# Mutating a minibinder against an actinomycete heme peroxidase

The target is a heme peroxidase from Actinomycetes, possibly a single domain of the protein. Its binding site spans several helices and loops, where nonpolar side chains lie among charged ones.

Target sequence: MADANLTELVLRRVRDKLGDPDNWRSPTGYPDSLALCIIDSIQSLGVRYSTVELVVRRYRAARPGAADTDGPKELLSTFDDAGDVDDWARDIGTRNRTSTKPGAPLKAAAIKTAASFLDEAGVSSPAQLRALDPEQLAEIKTGWLRLPAQRSGISWRYFLMLAGVPGVKADRMICRFVQDATGKPKPLIAPAAAARAIEGAALRLGVSATTLDHAIWRWQSGRA

Starting minibinder, 92 residues: MGLVERYLADPDDPEVAAEIARAVEAAETVPMKPLLLQDEEGVRYDVSGVVNDEGGFYLLAENLRTGRAEVREASEDQALYVLMEIRHQAEQ

Predicted starting complex, target first:
């Protein structure tokens, strides 16, 4: 099916099923602060959201007027200012660990390690991250996944979302929605074509692809 | 062997059941509104929490066909969507 046709079919179904785009919200991100992207992506895994909000609020208090433009170097300086990782965990972060396994590092330690990695890789801002070509991004991803506690890839995906790196994931629910938009059970729509159709529909609606993707997932996941 | 693998090998093992119960009580990422998912066989689940363990994510869910609490390993994509939805619910 031609991409333009599929985009039109998806757009029609979105308008029919999902209602007013003004009610679709993606999680907030940090378009100018790689420091906050690092903190939030690592802190968010396995804790209450209120805990993440607290850490972000404490970081902003420690970096008044600057937190929303800080990069990895500035984040690392807050560890130096606090003293060590345990002091940072006390004053800014939490003592949550990256997993329940004995000996798992503190989330604060994982945050410092990720900041050091990105600083050494020369990635200082979300804009810089968004400007990387696919091969450059894959190199950074490979390094991130080698960091202690980050092997699963979930924090990387969350990090990209917070930094505003575009991406539509054509999981089973997304592909089902797009297939249903064709009105036909076959031919099966390839995941890449589904993703492109959603990106095109999002552009036409004036929302980010991430916002539309998540709204579709929310609607579809309860329906089969 | 991870918790999911031990659960699948012997879901009635009292030590595994105790570990699941502790994981449910320790779950800190909890949907504020019902989060219903469906597997490939059409069985629906009500997610009660997300627990991370050794680099993986597990959904703590009630199987709506059987009424039983289950531990399900989340794929990378599913874990991301679930975390985004829980964050969305919290932000209202």
């Amino acid at each position: 099916m031609a991409d333009a046709n599929l985009t039109e079919l998806v757009l029609r179904r979105v308008r029919d099923k999902l209602g007013d785009p003004d009610n679709w919200r993606s999680p907030t991100g940090y378009p100018d602060s790689l420091a906050l992207c690092i903190i939030d992506s690592i802190q968010s895994l396995g804790v209450r959201y209120s805990t993440v909000e607290l850490v972000v609020r404490r970081y902003r208090a420690a970096r008044p007027g600057a937190a929303d433009t800080d990069g990895p170097k500035e984040l690392l300086s807050t560890f130096d200012d606090a003293g060590d990782v345990d002091d940072w965990a006390r004053d800014i972060g939490t003592r949550n660990r990256t997993s329940t396994k004995p000996g798992a590092p503190l989330k604060a330690a994982a945050i410092k390690t990720a900041a050091s990695f990105l600083d050494e890789a020369g990635v200082s801002s979300p804009a810089q991250l968004r400007a990387l070509d696919p091969e450059q991004l894959a190199e950074i991803k490979t390094g991130w996944l080698r960091l202690p506690a980050q092997r699963s890839g979930i924090s990387w995906r969350y990090f990209l979302m917070l930094a505003g790196v575009p991406g539509v994931k054509a999981d089973r629910m997304i592909c089902r929605f797009v297939q249903d938009a064709t009105g036909k059970p076959k031919p099966l729509i390839a995941p890449a074509a589904a993703a492109r159709a959603i990106e095109g529909a999002a552009l036409r609606l004036g929302v980010s692809a991430t916002t539309l993707d998540h709204a579709i997932w929310r609607w579809q996941s309860g329906r089969a | 062997m991870g918790l999911v693998e031990r659960y699948l090998a012997d879901p009635d093992d009292p030590e595994v059941a105790a570990e699941i119960a502790r994981a449910v009580e320790a779950a800190e990422t909890v949907p504020m509104k019902p989060l219903l998912l469906q597997d490939e066989e059409g069985v629906r689940y009500d997610v009660s929490g997300v627990v991370n363990d050794e680099g993986g994510f597990y959904l703590l869910a009630e199987n709506l066909r059987t009424g039983r609490a289950e531990v399900r390993e989340a794929s990378e994509d599913q874990a991301l969507y679930v975390l985004m939805e829980i964050r969305h619910q919290a932000e209202q």

The binder's third helix supplies most of the starting interface, lying against target residues that include I154, R157, Y158, M161, H214 and W217. All structures and effects on binding described here are computed, and none is measured. Each design is made from, and compared with, the current lead, meaning the best design so far.

## H88I

H88I, in helix 3, gives a better predicted binder. Histidine lies against the target's R25 and R218, whereas isoleucine keeps R25 and reaches S26, P27 and H214. A nonpolar side chain probably suits the proline ring and its surroundings. This design becomes the current lead.

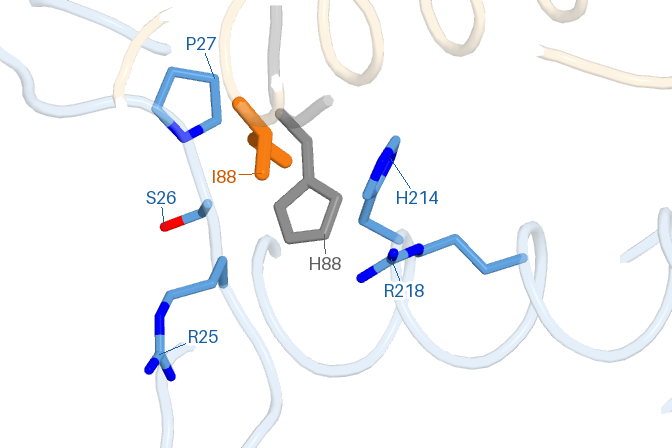
H88I, with the old side chain in gray, the new one in orange, and target residues R25, S26, P27, H214 and R218 in blue. In every panel, a dashed line is a polar contact in that particular model; some don't hold up in repeat predictions, and the text doesn't count them.

## M84D

M84D, a turn earlier in the helix, is predicted to diminish binding greatly. Methionine sits among the target's P27, M161 and H214. The mutant cannot be placed reliably on the target, so its contacts are unknown, but burying a short, charged side chain here is likely to be costly. Methionine stays.

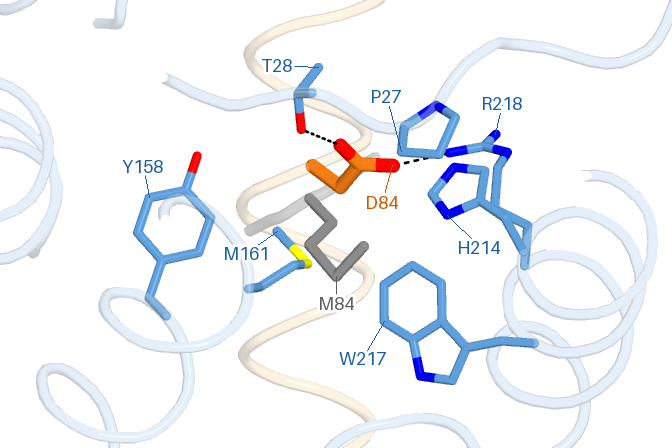
M84D, with target residues including P27, M161 and H214.

## F57L/I88F

Together, F57L in strand 4 and I88F in helix 3 leave predicted binding about the same. F57 rests against the target's S152 and I154, while leucine only grazes G46 and I154. F88 keeps the target's R25 and H214 but trades S26 and P27 for R218. The separate effects cannot be told apart, and neither mutation is kept.

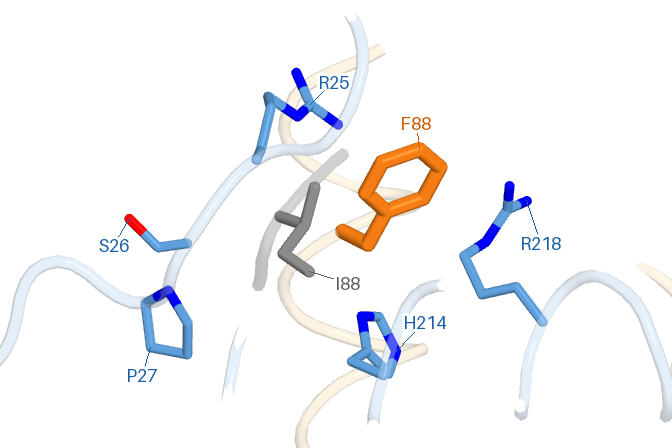
I88F, with target residues R25, S26, P27, H214 and R218.

## E91H

E91H, at the end of helix 3, yields a comparable predicted binder. Glutamate hydrogen-bonds to the backbone of the target's T28; histidine bonds to T28 and Y49 and leans on the tyrosine. One polar arrangement seems to substitute for another, and the current lead stands.

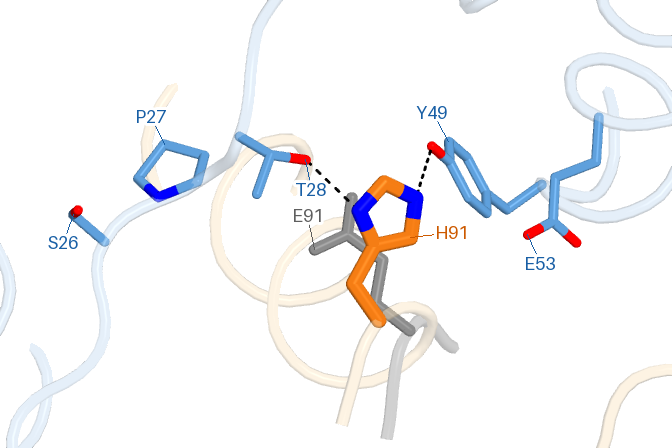
E91H, with target residues including T28 and Y49.

## E28D

Shortening a binder loop residue with E28D has little predicted effect. Glutamate has no lasting partner, while aspartate meets the target's R48 and hydrogen-bonds to S50. These additions bring no evident benefit, and the mutation is dropped.

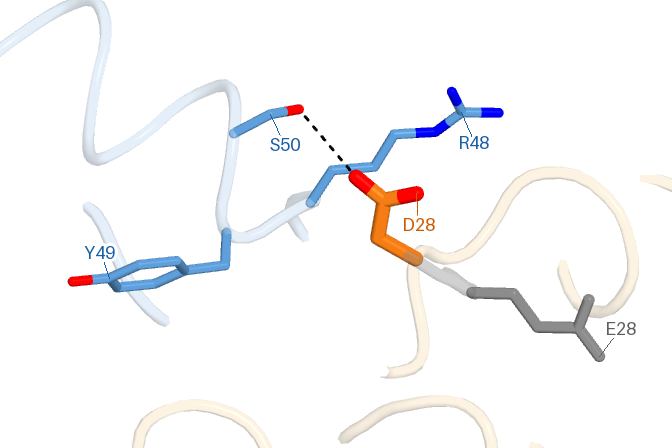
E28D, with target residues R48, Y49 and S50.

## E25R

The charge reversal E25R, in helix 2, is predicted to leave binding much as it was. Neither side chain holds a contact with the target, which probably explains the indifference. The binder keeps E25.

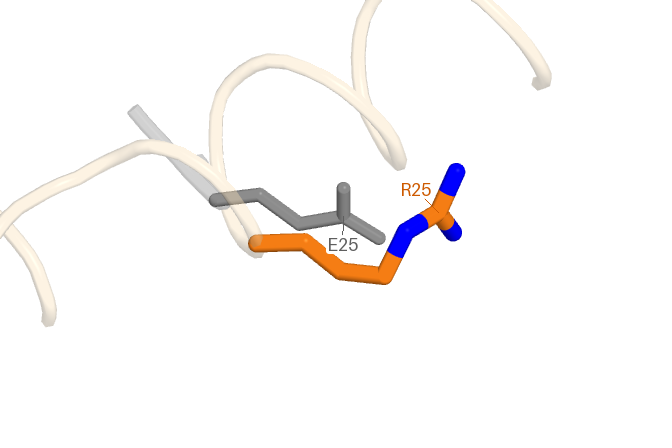
E25R, with no target residue near enough to be drawn.

## E76K/E85S

E76K/E85S, both in helix 3, makes a far poorer predicted binder. Lysine at 76 gives up a salt bridge to the target's R157 and instead meets S152 and I154. Glutamate at 85 hydrogen-bonds to the target's H214, lies against W217 and pairs with R218; serine offers only a hydrogen bond to R218. Removing two negative charges and adding a positive one probably suits this arginine-rich surface badly, though the pair does not reveal each mutation's share. Both are discarded.

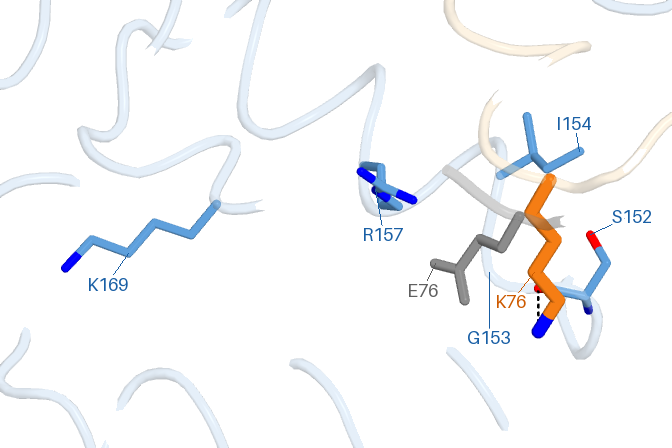
E76K, with target residues including S152, I154 and R157.

## A26L

With A26L, in helix 2, predicted binding hardly changes. The alanine backbone hydrogen-bonds to the target's R48, whereas leucine merely brushes that residue. The extra bulk appears to find little to cover and is not retained.

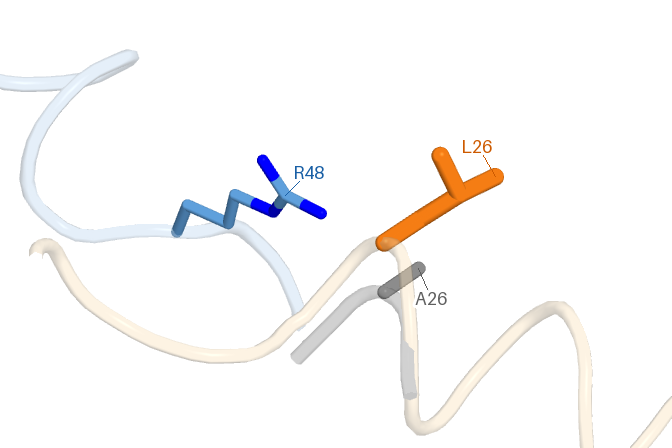
A26L, with target residue R48.

## D46L

D46L, in strand 3, is predicted to boost binding. Neither residue stays in touch with the target, so direct interactions do not explain the result. Elsewhere, binder V30 gains the target's G46 and V47, and binder L36 gains G222, while helix 3 gives up some packing. An indirect effect on the binder's sheet or its seating is possible. D46L joins H88I in the current lead.

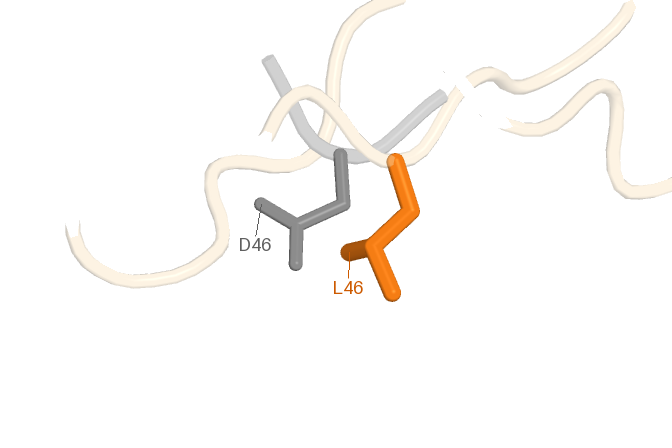
D46L, with the old binder laid onto the new pose and no target residue near enough to be drawn.

## D53L/L80F

Combining D53L in strand 3 with L80F in helix 3 produces a better predicted binder. Position 53 exchanges a hydrogen bond to the target's T100 for a glancing contact. At position 80, phenylalanine keeps the target's R157 and Y158 and reaches M161 in place of K169. The ring plausibly fits this aromatic and nonpolar surface better, although neither mutation is tested alone. Both are carried forward.

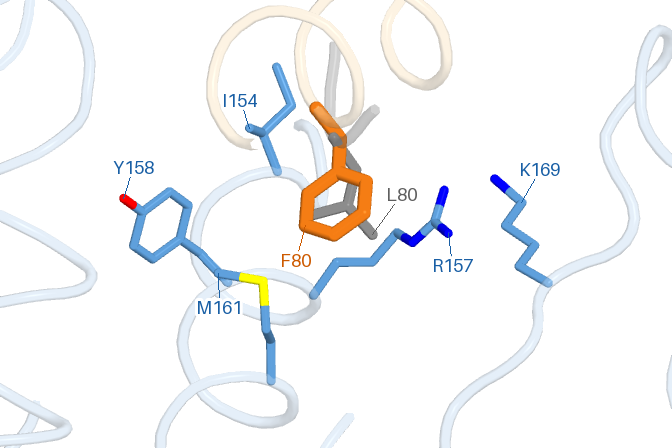
L80F, with target residues including R157, Y158, M161 and K169.

## R87K

R87K, in helix 3, makes little difference to predicted binding. Lysine preserves the salt bridge to the target's D40 and the packing against P27, Y49 and Y158. It also touches L162, but lacks arginine's hydrogen bonds to Y158 and the T28 backbone. The shared positive charge may matter more than those bonds. Arginine remains.

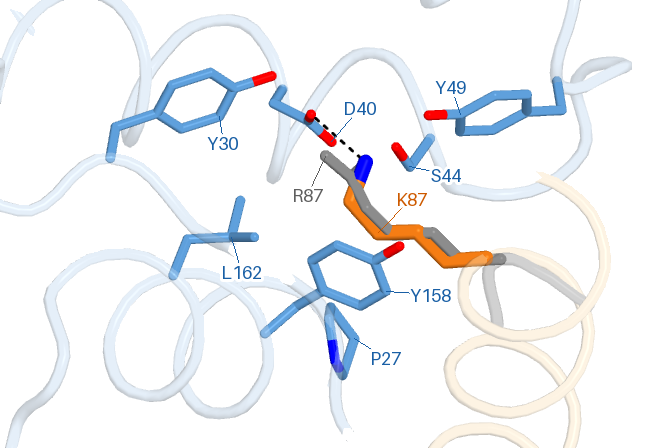
R87K, with target residues including P27, D40, Y49, Y158 and L162.

## Q38M

Q38M, in strand 2, gives a similar predicted binder. Both residues form a main-chain hydrogen bond with the target's S221 and lie along R223 and A224, though methionine loses G222. A bond between backbones needs no particular side chain, which may explain the tolerance. The current lead keeps glutamine.

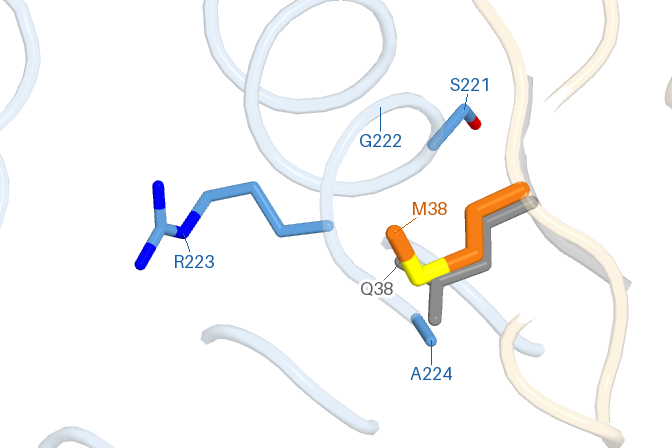
Q38M, with target residues S221, G222, R223 and A224.

## E40S

The loop mutation E40S is predicted neither to boost nor to diminish binding appreciably. Glutamate forms salt bridges with the target's R172 and R176, while serine finds no regular partner. These ion pairs seem to add little, perhaps because water competes for the charges. The mutation is set aside.

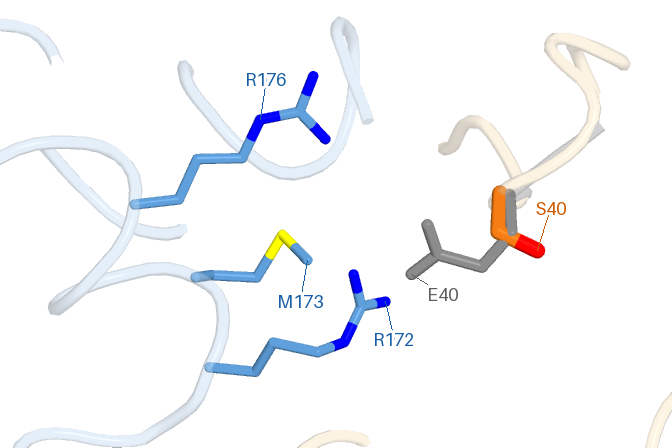
E40S, with target residues R172, M173 and R176.

## Y81H

Y81H, in helix 3, leaves predicted binding roughly level. Tyrosine hydrogen-bonds to the target's R157 and D213, and histidine to D213 and H214; both rest against W217. Either polar ring can apparently serve here. Tyrosine is retained.

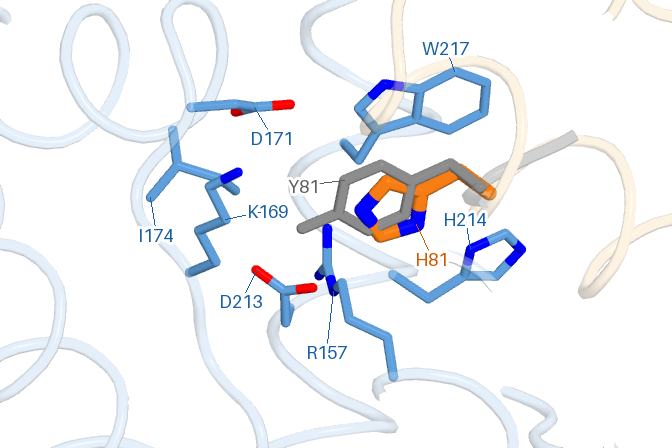
Y81H, with target residues including R157, D213, H214 and W217.

## A79M

With A79M, also in helix 3, the design is a better predicted binder. Alanine scarcely reaches the target's I154, whereas methionine settles against both I154 and L45. The longer side chain probably covers a nonpolar patch that alanine leaves open. Hydrogen bonds from binder residues 52 to 55 also rearrange around the target's T100. A79M enters the current lead.

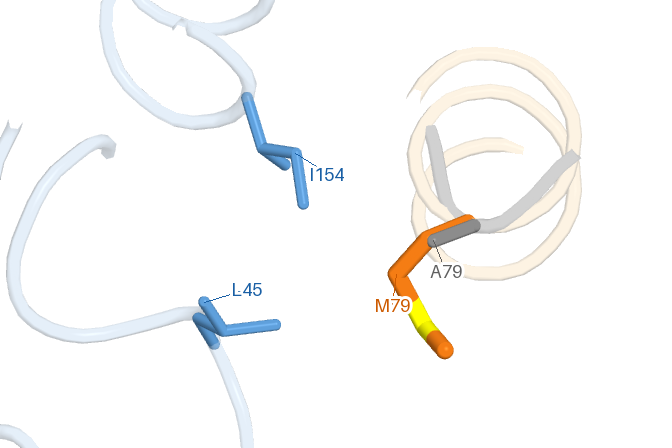
A79M, with target residues L45 and I154.

## L36Q

L36Q, in strand 2, has no clear effect on predicted binding. Leucine skims the target's S221 and G222, and glutamine skims only G222. With so little contact, polarity probably matters little. Leucine stays.

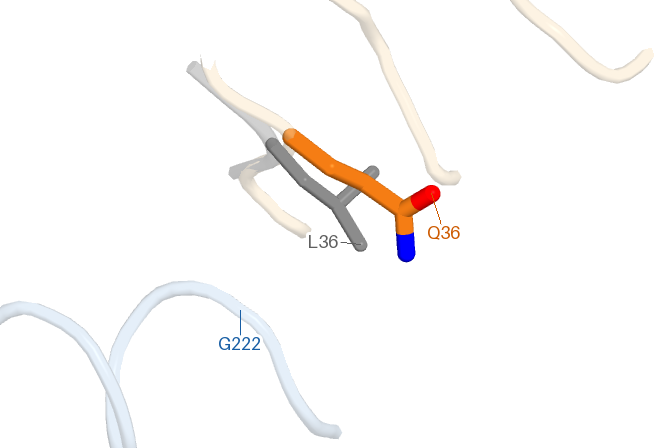
L36Q, with target residue G222.

## E85V

E85V, in helix 3, is predicted to bind about as well as the current lead. Valine gives up the hydrogen bond to the target's H214 and the salt bridge to R218, making only light contact with H214 and W217. Glutamate thus seems dispensable here, which casts suspicion on E76K in the earlier pair. That inference is tentative, since valine is not serine and the surrounding design has changed. E85V is not adopted.

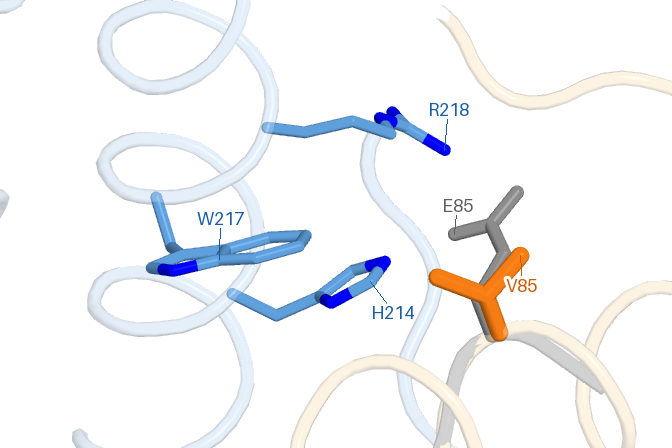
E85V, with target residues H214, W217 and R218.

## H88I/D46L/D53L/L80F/A79M

The best design overall carries these five mutations. It is a far better predicted binder than the start, and its interface is modelled with confidence.

Final sequence: MGLVERYLADPDDPEVAAEIARAVEAAETVPMKPLLLQDEEGVRYLVSGVVNLEGGFYLLAENLRTGRAEVREASEDQMFYVLMEIRIQAEQ

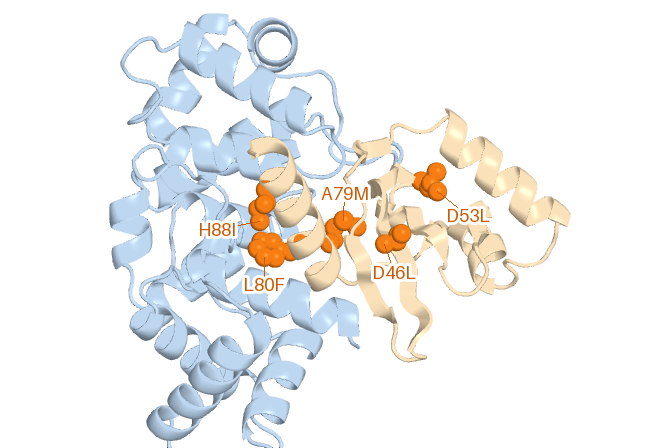
The whole final complex, with the target in pale blue, the binder in pale orange and side chains that differ from the start as orange spheres.

## What this target wants from a binder

The predictions favor a helix with substantial nonpolar side chains at binder positions 79, 80, 84 and 88. Methionine at 79 covers the target's L45 and I154, methionine at 84 fits among P27, M161 and H214, and isoleucine at 88 extends that packing. Phenylalanine at 80 lies against the target's Y158 and M161, though its benefit is seen only together with D53L. Away from the interface, leucine is favored over aspartate at binder position 46, for reasons that remain unclear.

Around this core, the models accept a hydrogen-bonding ring at 81, facing the target's D213 and W217, and either arginine or lysine at 87, facing its D40. Binder positions 25, 26, 28, 36, 38, 40 and 91 tolerate the mutations tried without gaining from them. The predictions argue against aspartate at 84, and against combining lysine at 76 with serine at 85 opposite the target's arginines.